The surface we are looking at lies on a flavin reductase from Micromonospora. The binder covers a largely hydrophobic loop, the helix that follows it, and part of a second helix from earlier in the chain. Acidic side chains cluster where the loop turns into helix, and arginines border the patch.

Here is the target sequence: MPATRWRTRGGPPVAHTATGPSWRCDACGQDWPCPALRAIPTDAARRATLIPEFSRITRRAIRDLRGRPGGPDPVAVVRRFLWFLPLTDEEARAIALRLR

Our binder is an antibody Fv, and it starts out as: VH: EVQLVQSGAEVKKPGASVKVSCKASGYTFTDDVTHWVRQAPGQGLEWIGGISLLIDFTKYRRKFQGRVTMTADTSTSTVYMELSSLRSEDTAVYYCTRVMSTVIGKAIDYWGQGTLVTVSS VL: DVQVTQSPSSLSASVGDRVTITCRSSQSLINSKGANVLSWYLHKPGKAPQLLIYGASTRASGVPDRFSGSGSGTDFTLTISSLQPEDFATYYCLQQRSYPGTFGQGTKVEIK

Modelled complex:
């Protein structure tokens, strides 16, 4: 359930959040994490705090999304939900196996 | 300032093991990806393996699989590489390196000073 | 494993010369984000290697502008526009698109 709130200038905050099973953004309707969430700067310290939370989210997302016709493989889910990590294919695969 | 300081030179007999340390300073160690690279006399640079504490990932080059172990001690910001069953062809300068990961990919941005390991009868 | 081959193995040049070193990869080095995962290093005897170029063409901090990188996919070039006495060294390219990371065999640049 970790979600980063997006704030617009001059208006009330719009939360770019989502939950399973669809994992679509509540604010913009795009696949979550949406572009607004992904635009947040991630330095080393922030990445370290995000990893435990987004690993938990990724585990749930793998379960929610993998069983659909044409659904993404677990590696693609890892890359989508851990967008802030520049993972190689092999790193993403290792994480996907660990998070199943 | 980022620094990687390695342990001193070692002389070993064939069949022994060596453990080289690499102490990191000047950055957050847990965000670190450390790769080990060696250079044998008259040869080029050779990647040995890498460890990332951030994503709990370790990978060794196939030729070293089974003889190399990479570990880390976060309390001292130190990474170790242990190479066992040493042979004369393992004589080399061993470097620890920090690998930066950017939106455009990986690169080695910092190198330790190198540790000479000599394996001789 | 991805093979990376440098050319030439060695060269001799005079101060002020333009020097070109090539690096060819057996597989494309473009990652899922469209970037080339290739870097160039300078290595002098008795010293640790030093990063010159990453992402095929991005100069590392503090590296003189006479060093430039170009190329994409499988073919890459390091250029030294005006060779200086301190540029005597061995140069390596490194791919990290895929594990294991692999270095080219090196190019020794000797200054006459």
């Amino acid at each position: 359930m970790p979600a980063t709130r997006w704030r617009t200038r001059g208006g009330p905050p719009v939360a770019h959040t989502a939950t399973g099973p669809s994992w679509r953004c509540d604010a913009c309707g795009q696949d979550w994490p949406c572009p607004a969430l992904r635009a947040i700067p991630t330095d080393a310290a922030r990445r370290a705090t995000l990893i435990p939370e987004f690993s938990r989210i990724t585990r749930r997302a793998i379960r929610d999304l993998r069983g659909r016709p044409g659904g993404p493989d677990p590696v693609a889910v890892v890359r989508r939900f851990l967008w802030f990590l520049p993972l190689t294919d092999e790193e993403a695969r290792a994480i996907a196996l660990r998070l199943r | 300032e980022v620094q990687l300081v390695q342990s001193g030179a070692e002389v070993k007999k064939p069949g022994a093991s060596v453990k080289v340390s690499c102490k990191a300073s000047g950055y957050t160690f847990t965000d670190d990806v450390t790769h080990w690279v060696r250079q044998a006399p008259g040869q080029g640079l050779e990647w040995i393996g890498g460890i990332s504490l951030l994503i709990d990932f370790t990978k060794y080059r196939r030729k070293f699989q089974g003889r190399v172990t990479m570990t880390a001690d976060t309390s001292t910001s130190t990474v170790y590489m242990e190479l066992s069953s040493l042979r004369s062809e393992d004589t080399a300068v061993y470097y620890c390196t920090r690998v930066m990961s950017t939106v455009i990919g990986k690169a080695i941005d910092y190198w330790g000073q190198g540790t000479l390991v000599t394996v001789s009868s | 494993d991805v093979q990376v081959t440098q050319s030439p193995s060695s060269l001799s040049a005079s101060v002020g010369d333009r020097v070109t070193i090539t690096c060819r990869s057996s597989q494309s080095l473009i990652n899922s984000k469209g970037a080339n995962v290739l870097s160039w290093y300078l290595h002098k005897p008795g010293k640790a290697p030093q990063l010159l170029i990453y992402g095929a063409s991005t100069r590392a901090s503090g590296v003189p502008d006479r060093f430039s990188g170009s190329g994409s996919g499988t073919d890459f070039t390091l250029t030294i526009s005006s060779l200086q006495p301190e540029d005597f060294a061995t140069y390596y390219c490194l791919q990290q698109r895929s594990y294991p990371g692999t270095f080219g065999q090196g190019t020794k640049v000797e200054i006459k």

Residues are numbered sequentially along each chain, with no antibody numbering scheme. Every structure and every effect on binding that I describe comes from a computed prediction of the interface, and nothing is measured.

At the outset, heavy-chain CDR-H2 supplies hydrophobic packing through Leu54, Ile55 and Phe57. Light-chain Arg97, heavy-chain Lys59 and heavy-chain Lys106 form salt bridges with target Asp89, Glu90 and Glu91, respectively. Each step mutates the best design so far, which I call the reference, and is compared with it.

We begin with heavy-chain p.Phe57Pro and p.Ser101Gln, and with these the binder is predicted to grip the target less well. In the reference, the phenylalanine lies against target Glu90, Glu91 and Ala94, and the CDR-H3 serine against target Pro86. The variant cannot be placed reliably. Proline may cost packing and strain the loop, but we cannot separate the two mutations.

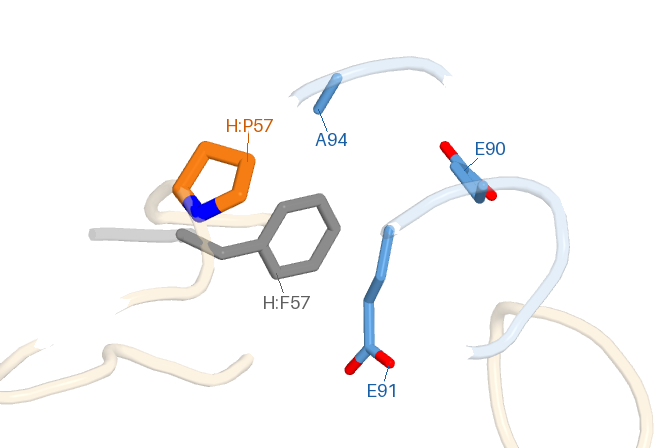
Heavy-chain p.Phe57Pro is laid onto the earlier pose, with the old side chain gray, the new one orange, and target Glu90, Glu91 and Ala94 blue. The close-ups each come from a single predicted structure, whose polar contacts are dashed; only those that persist from model to model count as bonds in the text.

Step two pairs light-chain p.Ser32Lys with p.Tyr99Asp, and the direction of predicted binding is downward. The serine, in CDR-L1, only grazes target Arg79, while the tyrosine, in CDR-L3, rests on target Glu90 and Glu91 and hydrogen-bonds to the latter. The new contacts are uncertain, though each mutation would put a charge near a like charge.

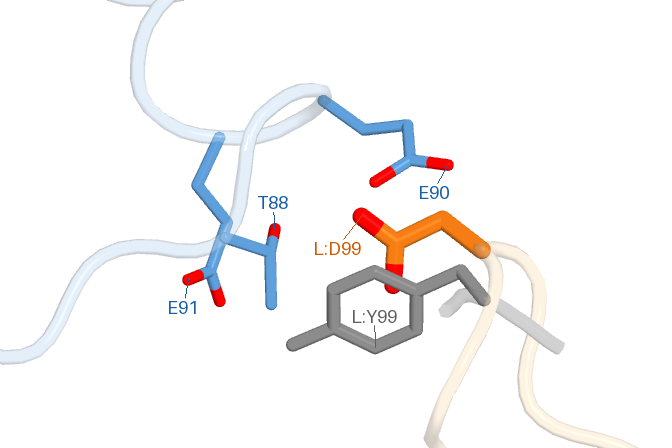
Light-chain p.Tyr99Asp appears beside target Thr88, Glu90 and Glu91.

Next, the variant with heavy-chain p.Leu54Lys and p.Ser101Tyr loses to the reference on predicted affinity. The original residues touch target Ile51 and Pro86, respectively, and no dependable arrangement emerges for their replacements. Lysine seems a poor partner for isoleucine, although the bulky tyrosine could also be responsible.

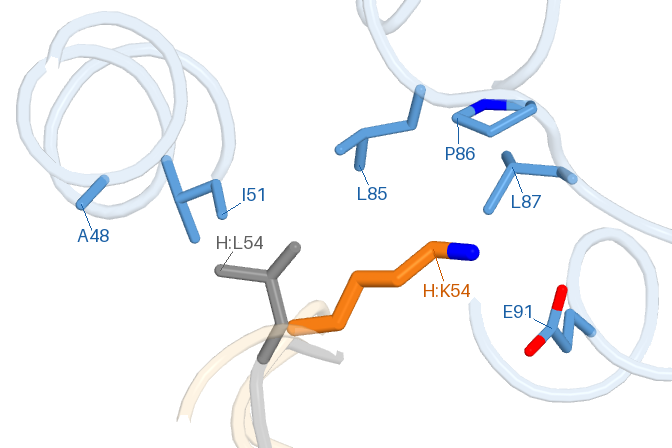
Heavy-chain p.Leu54Lys is shown with target residues including Ala48, Ile51 and Leu85.

Heavy-chain p.Lys106Trp, on its own, is expected to lower affinity. The lysine reaches from CDR-H3 to pair with target Glu91. We have no trustworthy view of the tryptophan, but a neutral ring cannot keep that salt bridge, so charge probably matters here.

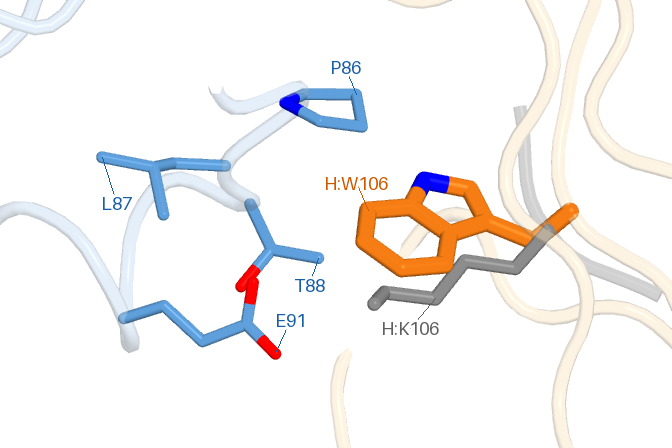
Heavy-chain p.Lys106Trp is superimposed on the earlier pose near target Pro86, Leu87, Thr88 and Glu91.

With heavy-chain p.Phe57Asn and p.Ser101Thr, the modelled grip is weaker. We cannot tell whether threonine keeps the serine's contact with target Pro86, because the variant's placement is unsure. A small polar amide would plausibly cover target Glu90, Glu91 and Ala94 less well than the ring does, but either mutation may contribute.

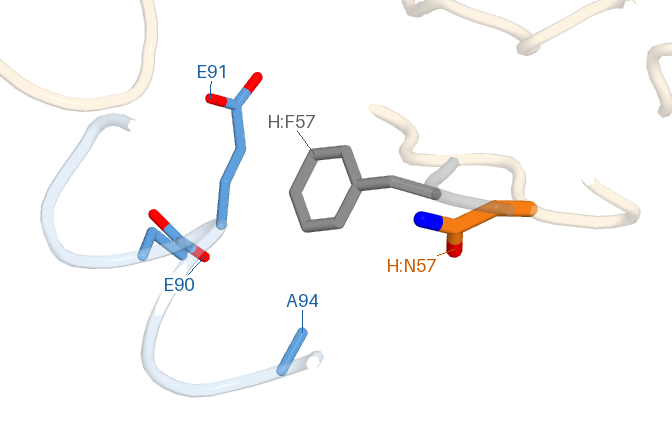
Heavy-chain p.Phe57Asn is overlaid on the earlier pose beside target Glu90, Glu91 and Ala94.

Step six is heavy-chain p.Lys106Arg, and predicted binding moves upward. Both side chains form a salt bridge with target Glu91, so the contact alone does not explain the gain. Arginine's longer reach and flat guanidinium group may meet the carboxylate at a better angle. We carry this mutation forward in a new reference.

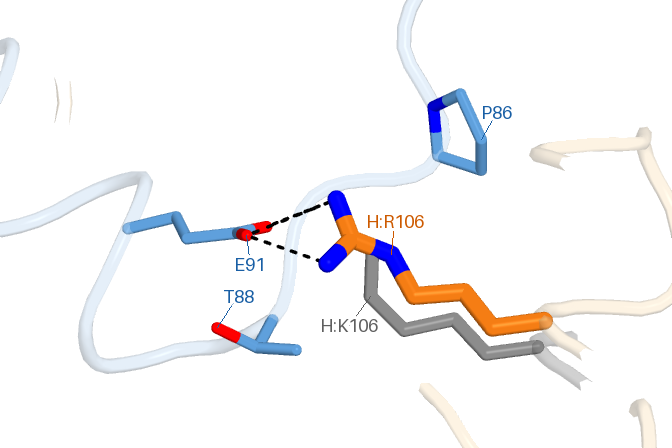
Heavy-chain p.Lys106Arg is drawn with target Pro86, Thr88 and Glu91.

Against that reference, heavy-chain p.Ile55Tyr loses heavily on predicted affinity. The isoleucine nestles among target Leu87, Glu91 and Ile95, and its backbone hydrogen-bonds to target Arg98. With tyrosine, no convincing complex forms in the prediction. I would infer that the long, rigid ring does not fit this space.

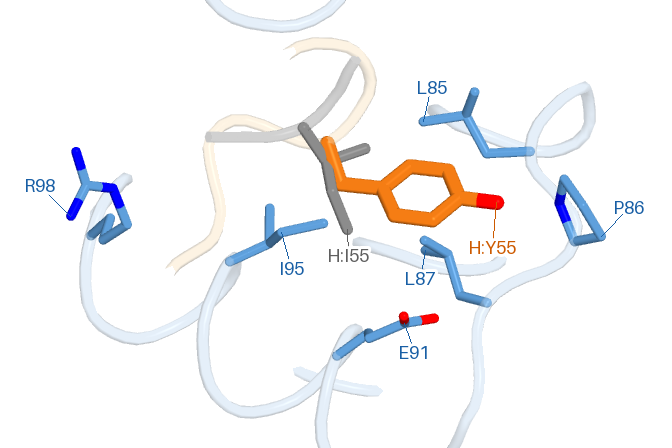
Heavy-chain p.Ile55Tyr sits among target residues including Leu87, Glu91, Ile95 and Arg98.

Light-chain p.Ser32Val together with p.Tyr99His is expected to lower affinity sharply. In the current reference, the serine hydrogen-bonds to target Arg79, and the tyrosine spans target Thr88, Glu90 and Glu91, still hydrogen-bonding to Glu91. Both mutations remove a hydroxyl, which may be the cost, although the resulting geometry is unresolved.

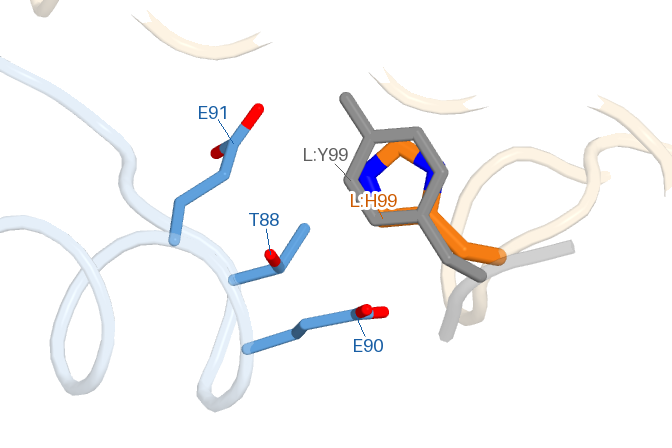
Light-chain p.Tyr99His is seen with target Thr88, Glu90 and Glu91.

With heavy-chain p.Phe57Lys, the binder is predicted to hold the target far less well. The reference ring lies on target Glu91 and Ala94, and you might expect lysine to suit the nearby acids. Yet the variant finds no clear binding position, suggesting that a broad nonpolar face is worth more here than another charge.

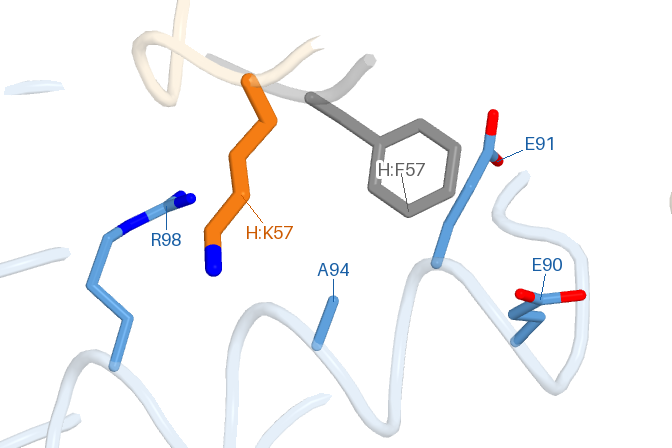
Heavy-chain p.Phe57Lys is laid onto the earlier pose near target Glu90, Glu91, Ala94 and Arg98.

Step ten takes light-chain p.Tyr99Ser alone, and computed binding goes down. Serine keeps a hydroxyl, but is probably too short to replace the tyrosine's hydrogen bond to target Glu91 or its cover over Thr88 and Glu90. Its own contacts cannot be assigned with confidence.

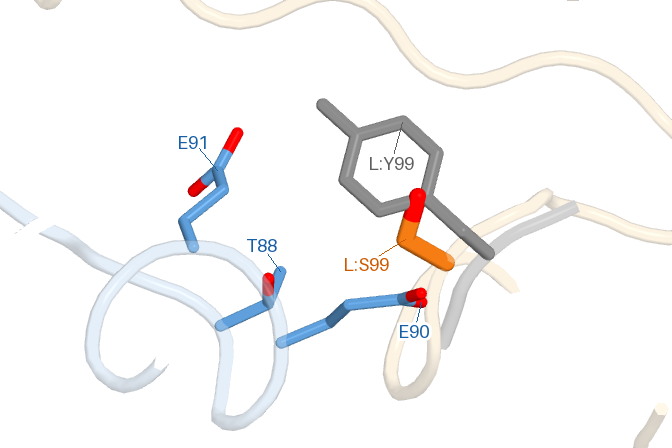
Light-chain p.Tyr99Ser is shown against target Thr88, Glu90 and Glu91.

The heavy-chain p.Ile55Asn variant falls far behind the reference on predicted affinity. Its structure on the target is doubtful, but asparagine is close to isoleucine in size and would bring a polar amide to target Leu87 and Ile95. Taken with the tyrosine result, this suggests that both shape and hydrophobic character count.

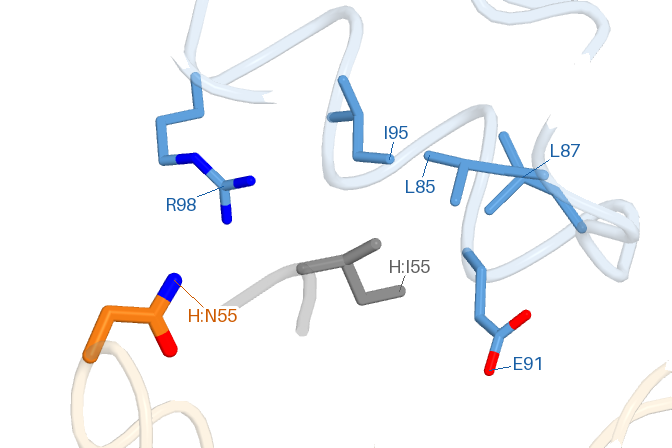
Heavy-chain p.Ile55Asn is superimposed on the earlier pose with target Leu85, Leu87, Glu91, Ile95 and Arg98.

Now heavy-chain p.Leu54Phe comes with light-chain p.Ser32Pro, a pair expected to reduce affinity. Proline cannot supply the serine's hydrogen bond to target Arg79, and phenylalanine changes the shape presented to target Ile51. With no reliable model of this complex and neither mutation tested alone, the cause stays open.

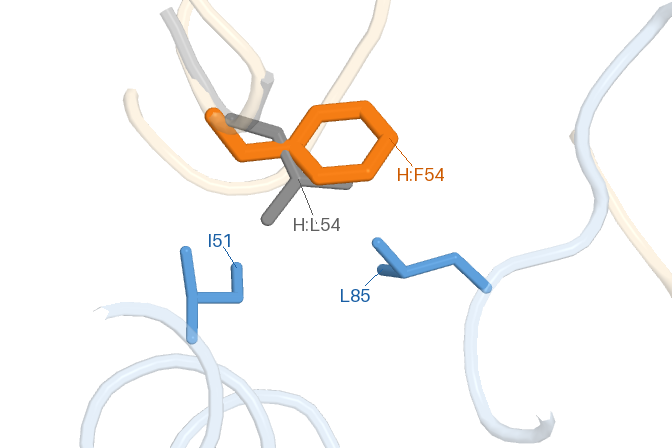
Heavy-chain p.Leu54Phe appears next to target Ile51 and Leu85.

With light-chain p.Tyr99Gly, the predicted grip loosens. Glycine leaves no side chain to lie across target Thr88, Glu90 and Glu91, and the binder's position becomes uncertain. Lost packing and hydrogen bonding are likely explanations, perhaps along with a floppier loop.

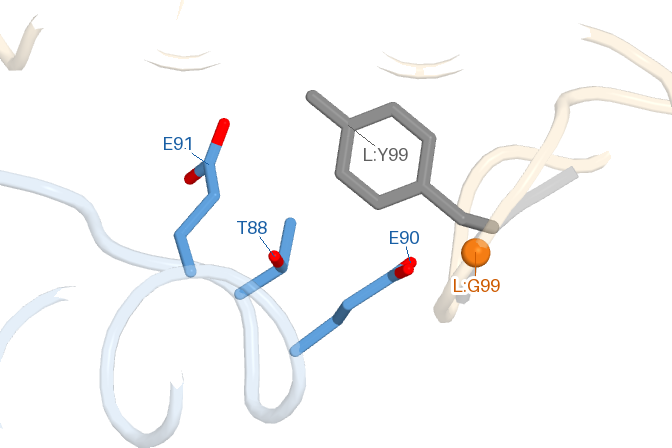
Light-chain p.Tyr99Gly is drawn beside target Thr88, Glu90 and Glu91.

Step fourteen combines heavy-chain p.Ser101Met with light-chain p.Tyr99Asn, and predicted binding stays about level. Methionine keeps the contact with target Pro86. Asparagine gives up target Glu90 and Glu91, but touches Thr88 and hydrogen-bonds to it. Elsewhere, heavy-chain Asp56 gains packing against target Arg98, heavy-chain Asp31 loses its packing against target Ala44, and light-chain Arg97 loses its salt bridge to target Asp89. So the tyrosine can be replaced in this setting, perhaps because the gains offset the losses. We keep the reference.

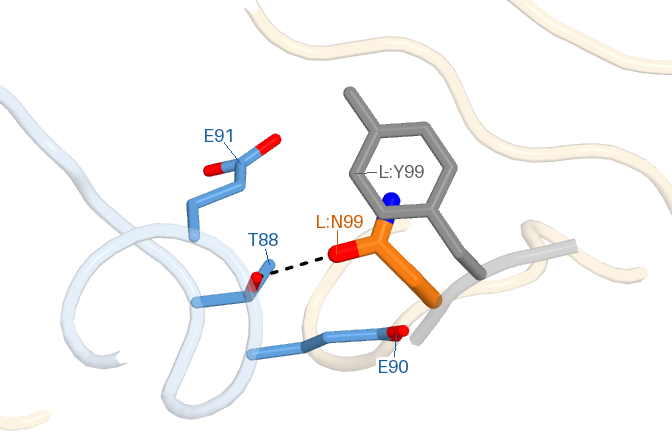
Light-chain p.Tyr99Asn is pictured with target Thr88, Glu90 and Glu91.

The variant with heavy-chain p.Ser101Leu and light-chain p.Ser32Tyr beats the reference on predicted affinity. Leucine stays against target Pro86, and its backbone now hydrogen-bonds to target Arg47. The tyrosine trades the serine's hydrogen bond to target Arg79 for packing against Arg79 and Leu87, and hydrogen-bonds to the target backbone at Leu85 and Leu87. Heavy-chain Asp31 eases away from target Ala44. Fuller coverage of the hydrophobic loop may explain the gain, though neither mutation can claim it alone. Both go into the reference.

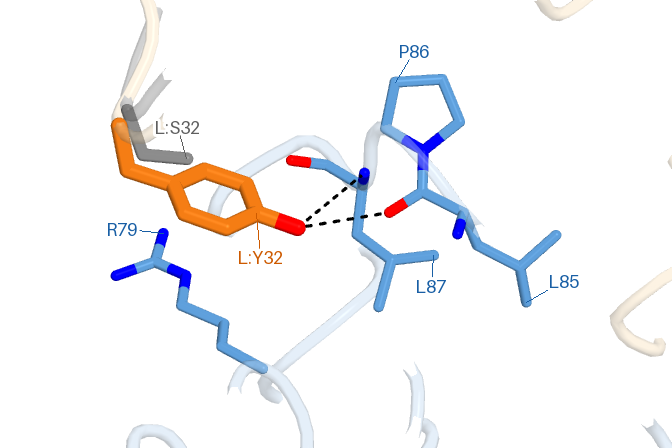
Light-chain p.Ser32Tyr is shown with target Arg79, Leu85, Pro86 and Leu87.

Heavy-chain p.Asp31Met with p.Leu54Trp is expected to leave affinity about where it is. In CDR-H1, the aspartate only brushes target Ala44 and Ala48, whereas methionine settles on Ile51. Tryptophan keeps the leucine's contacts with target Ile51 and Leu85 and adds Ile95. Heavy-chain Val103 and Arg106 also pick up target Phe84 and Pro86, respectively. However, heavy-chain Ile55 and Asp56 lose their backbone hydrogen bonds to target Arg98, and that isoleucine leaves target Leu87. The exchanges seem to cancel, and the reference stands.

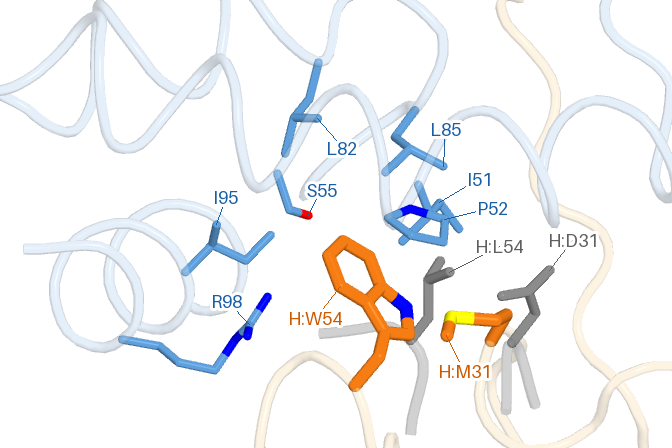
Heavy-chain p.Leu54Trp and p.Asp31Met appear near target Ile51, Leu85, Ile95 and Arg98, with the old binder laid onto the new pose.

With heavy-chain p.Val33Tyr, the binder is predicted to grip the target far better. This CDR-H1 valine has no consistent contact with the target, while tyrosine reaches target Glu91, lying against it and forming a hydrogen bond. Around it, heavy-chain Asp31 regains target Ala44, heavy-chain Leu54 meets target Ala48, and heavy-chain Arg106 hydrogen-bonds to the backbone of target Pro86, although heavy-chain Ile55 lets go of target Leu87. The tyrosine probably fills unused space while giving the glutamate another hydrogen-bond donor. This becomes the reference.

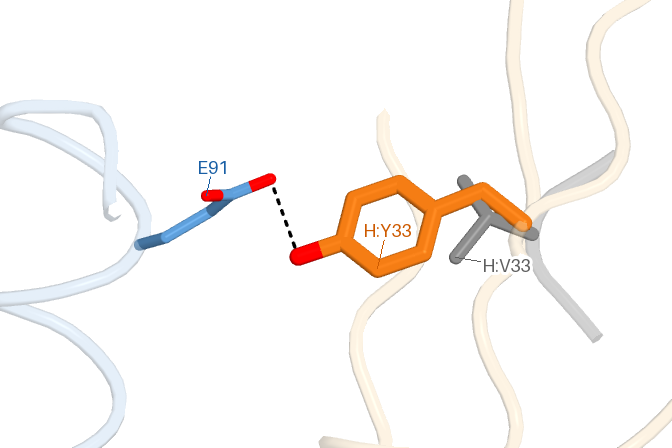
Heavy-chain p.Val33Tyr is drawn with target Glu91.

Then comes heavy-chain p.Gly105Thr, and predicted binding shows no real movement. Glycine and threonine alike only skim target Pro86 from CDR-H3, so the added side chain apparently has little to engage. We leave this mutation out.

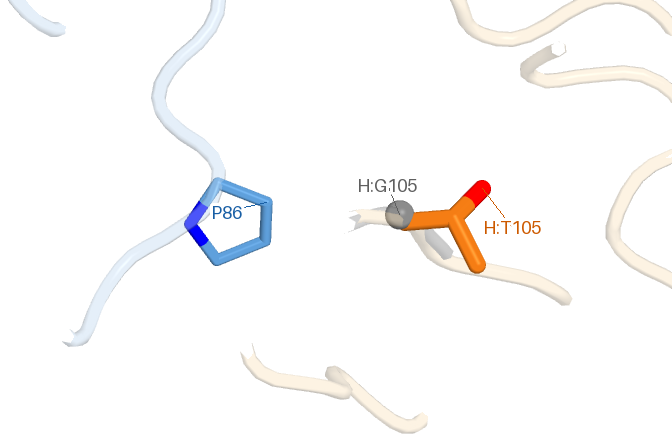
Heavy-chain p.Gly105Thr is seen beside target Pro86.

The best design overall therefore carries heavy-chain p.Val33Tyr, p.Ser101Leu and p.Lys106Arg with light-chain p.Ser32Tyr. It is predicted to bind far better than the starting design, and its interface is modelled with confidence.

Its sequence is: VH: EVQLVQSGAEVKKPGASVKVSCKASGYTFTDDYTHWVRQAPGQGLEWIGGISLLIDFTKYRRKFQGRVTMTADTSTSTVYMELSSLRSEDTAVYYCTRVMLTVIGRAIDYWGQGTLVTVSS VL: DVQVTQSPSSLSASVGDRVTITCRSSQSLINYKGANVLSWYLHKPGKAPQLLIYGASTRASGVPDRFSGSGSGTDFTLTISSLQPEDFATYYCLQQRSYPGTFGQGTKVEIK

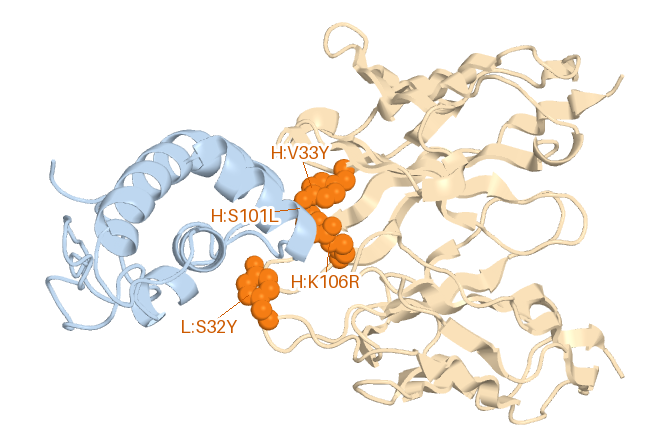
The whole final complex shows the target in pale blue and the binder in pale orange, with side chains that differ from the start as orange spheres.

So what does this target want from a binder? The predictions favor surrounding target Glu91 with complementary partners: arginine at heavy-chain 106 for a salt bridge, and tyrosines at heavy-chain 33 and light-chain 99 for packing and hydrogen bonds. Heavy-chain Lys59 and light-chain Arg97 answer the neighbouring acids. Along the target's helices, they favor hydrophobic side chains, especially isoleucine at heavy-chain 55 and phenylalanine at heavy-chain 57, with some apparent room for bulk at heavy-chain 54. Over the target's loop, they favor heavy-chain Leu101 and light-chain Tyr32 as a pair, with that tyrosine and light-chain Lys33 hydrogen-bonding to the target backbone.

They argue against tyrosine or asparagine at heavy-chain 55, lysine in place of the ring at heavy-chain 57, and neutral bulk in place of the charge at heavy-chain 106. Replacing light-chain Tyr99 at best breaks even among the variants tried. Extra size seems to pay where it adds packing and a hydrogen bond while preserving the polar contacts around it.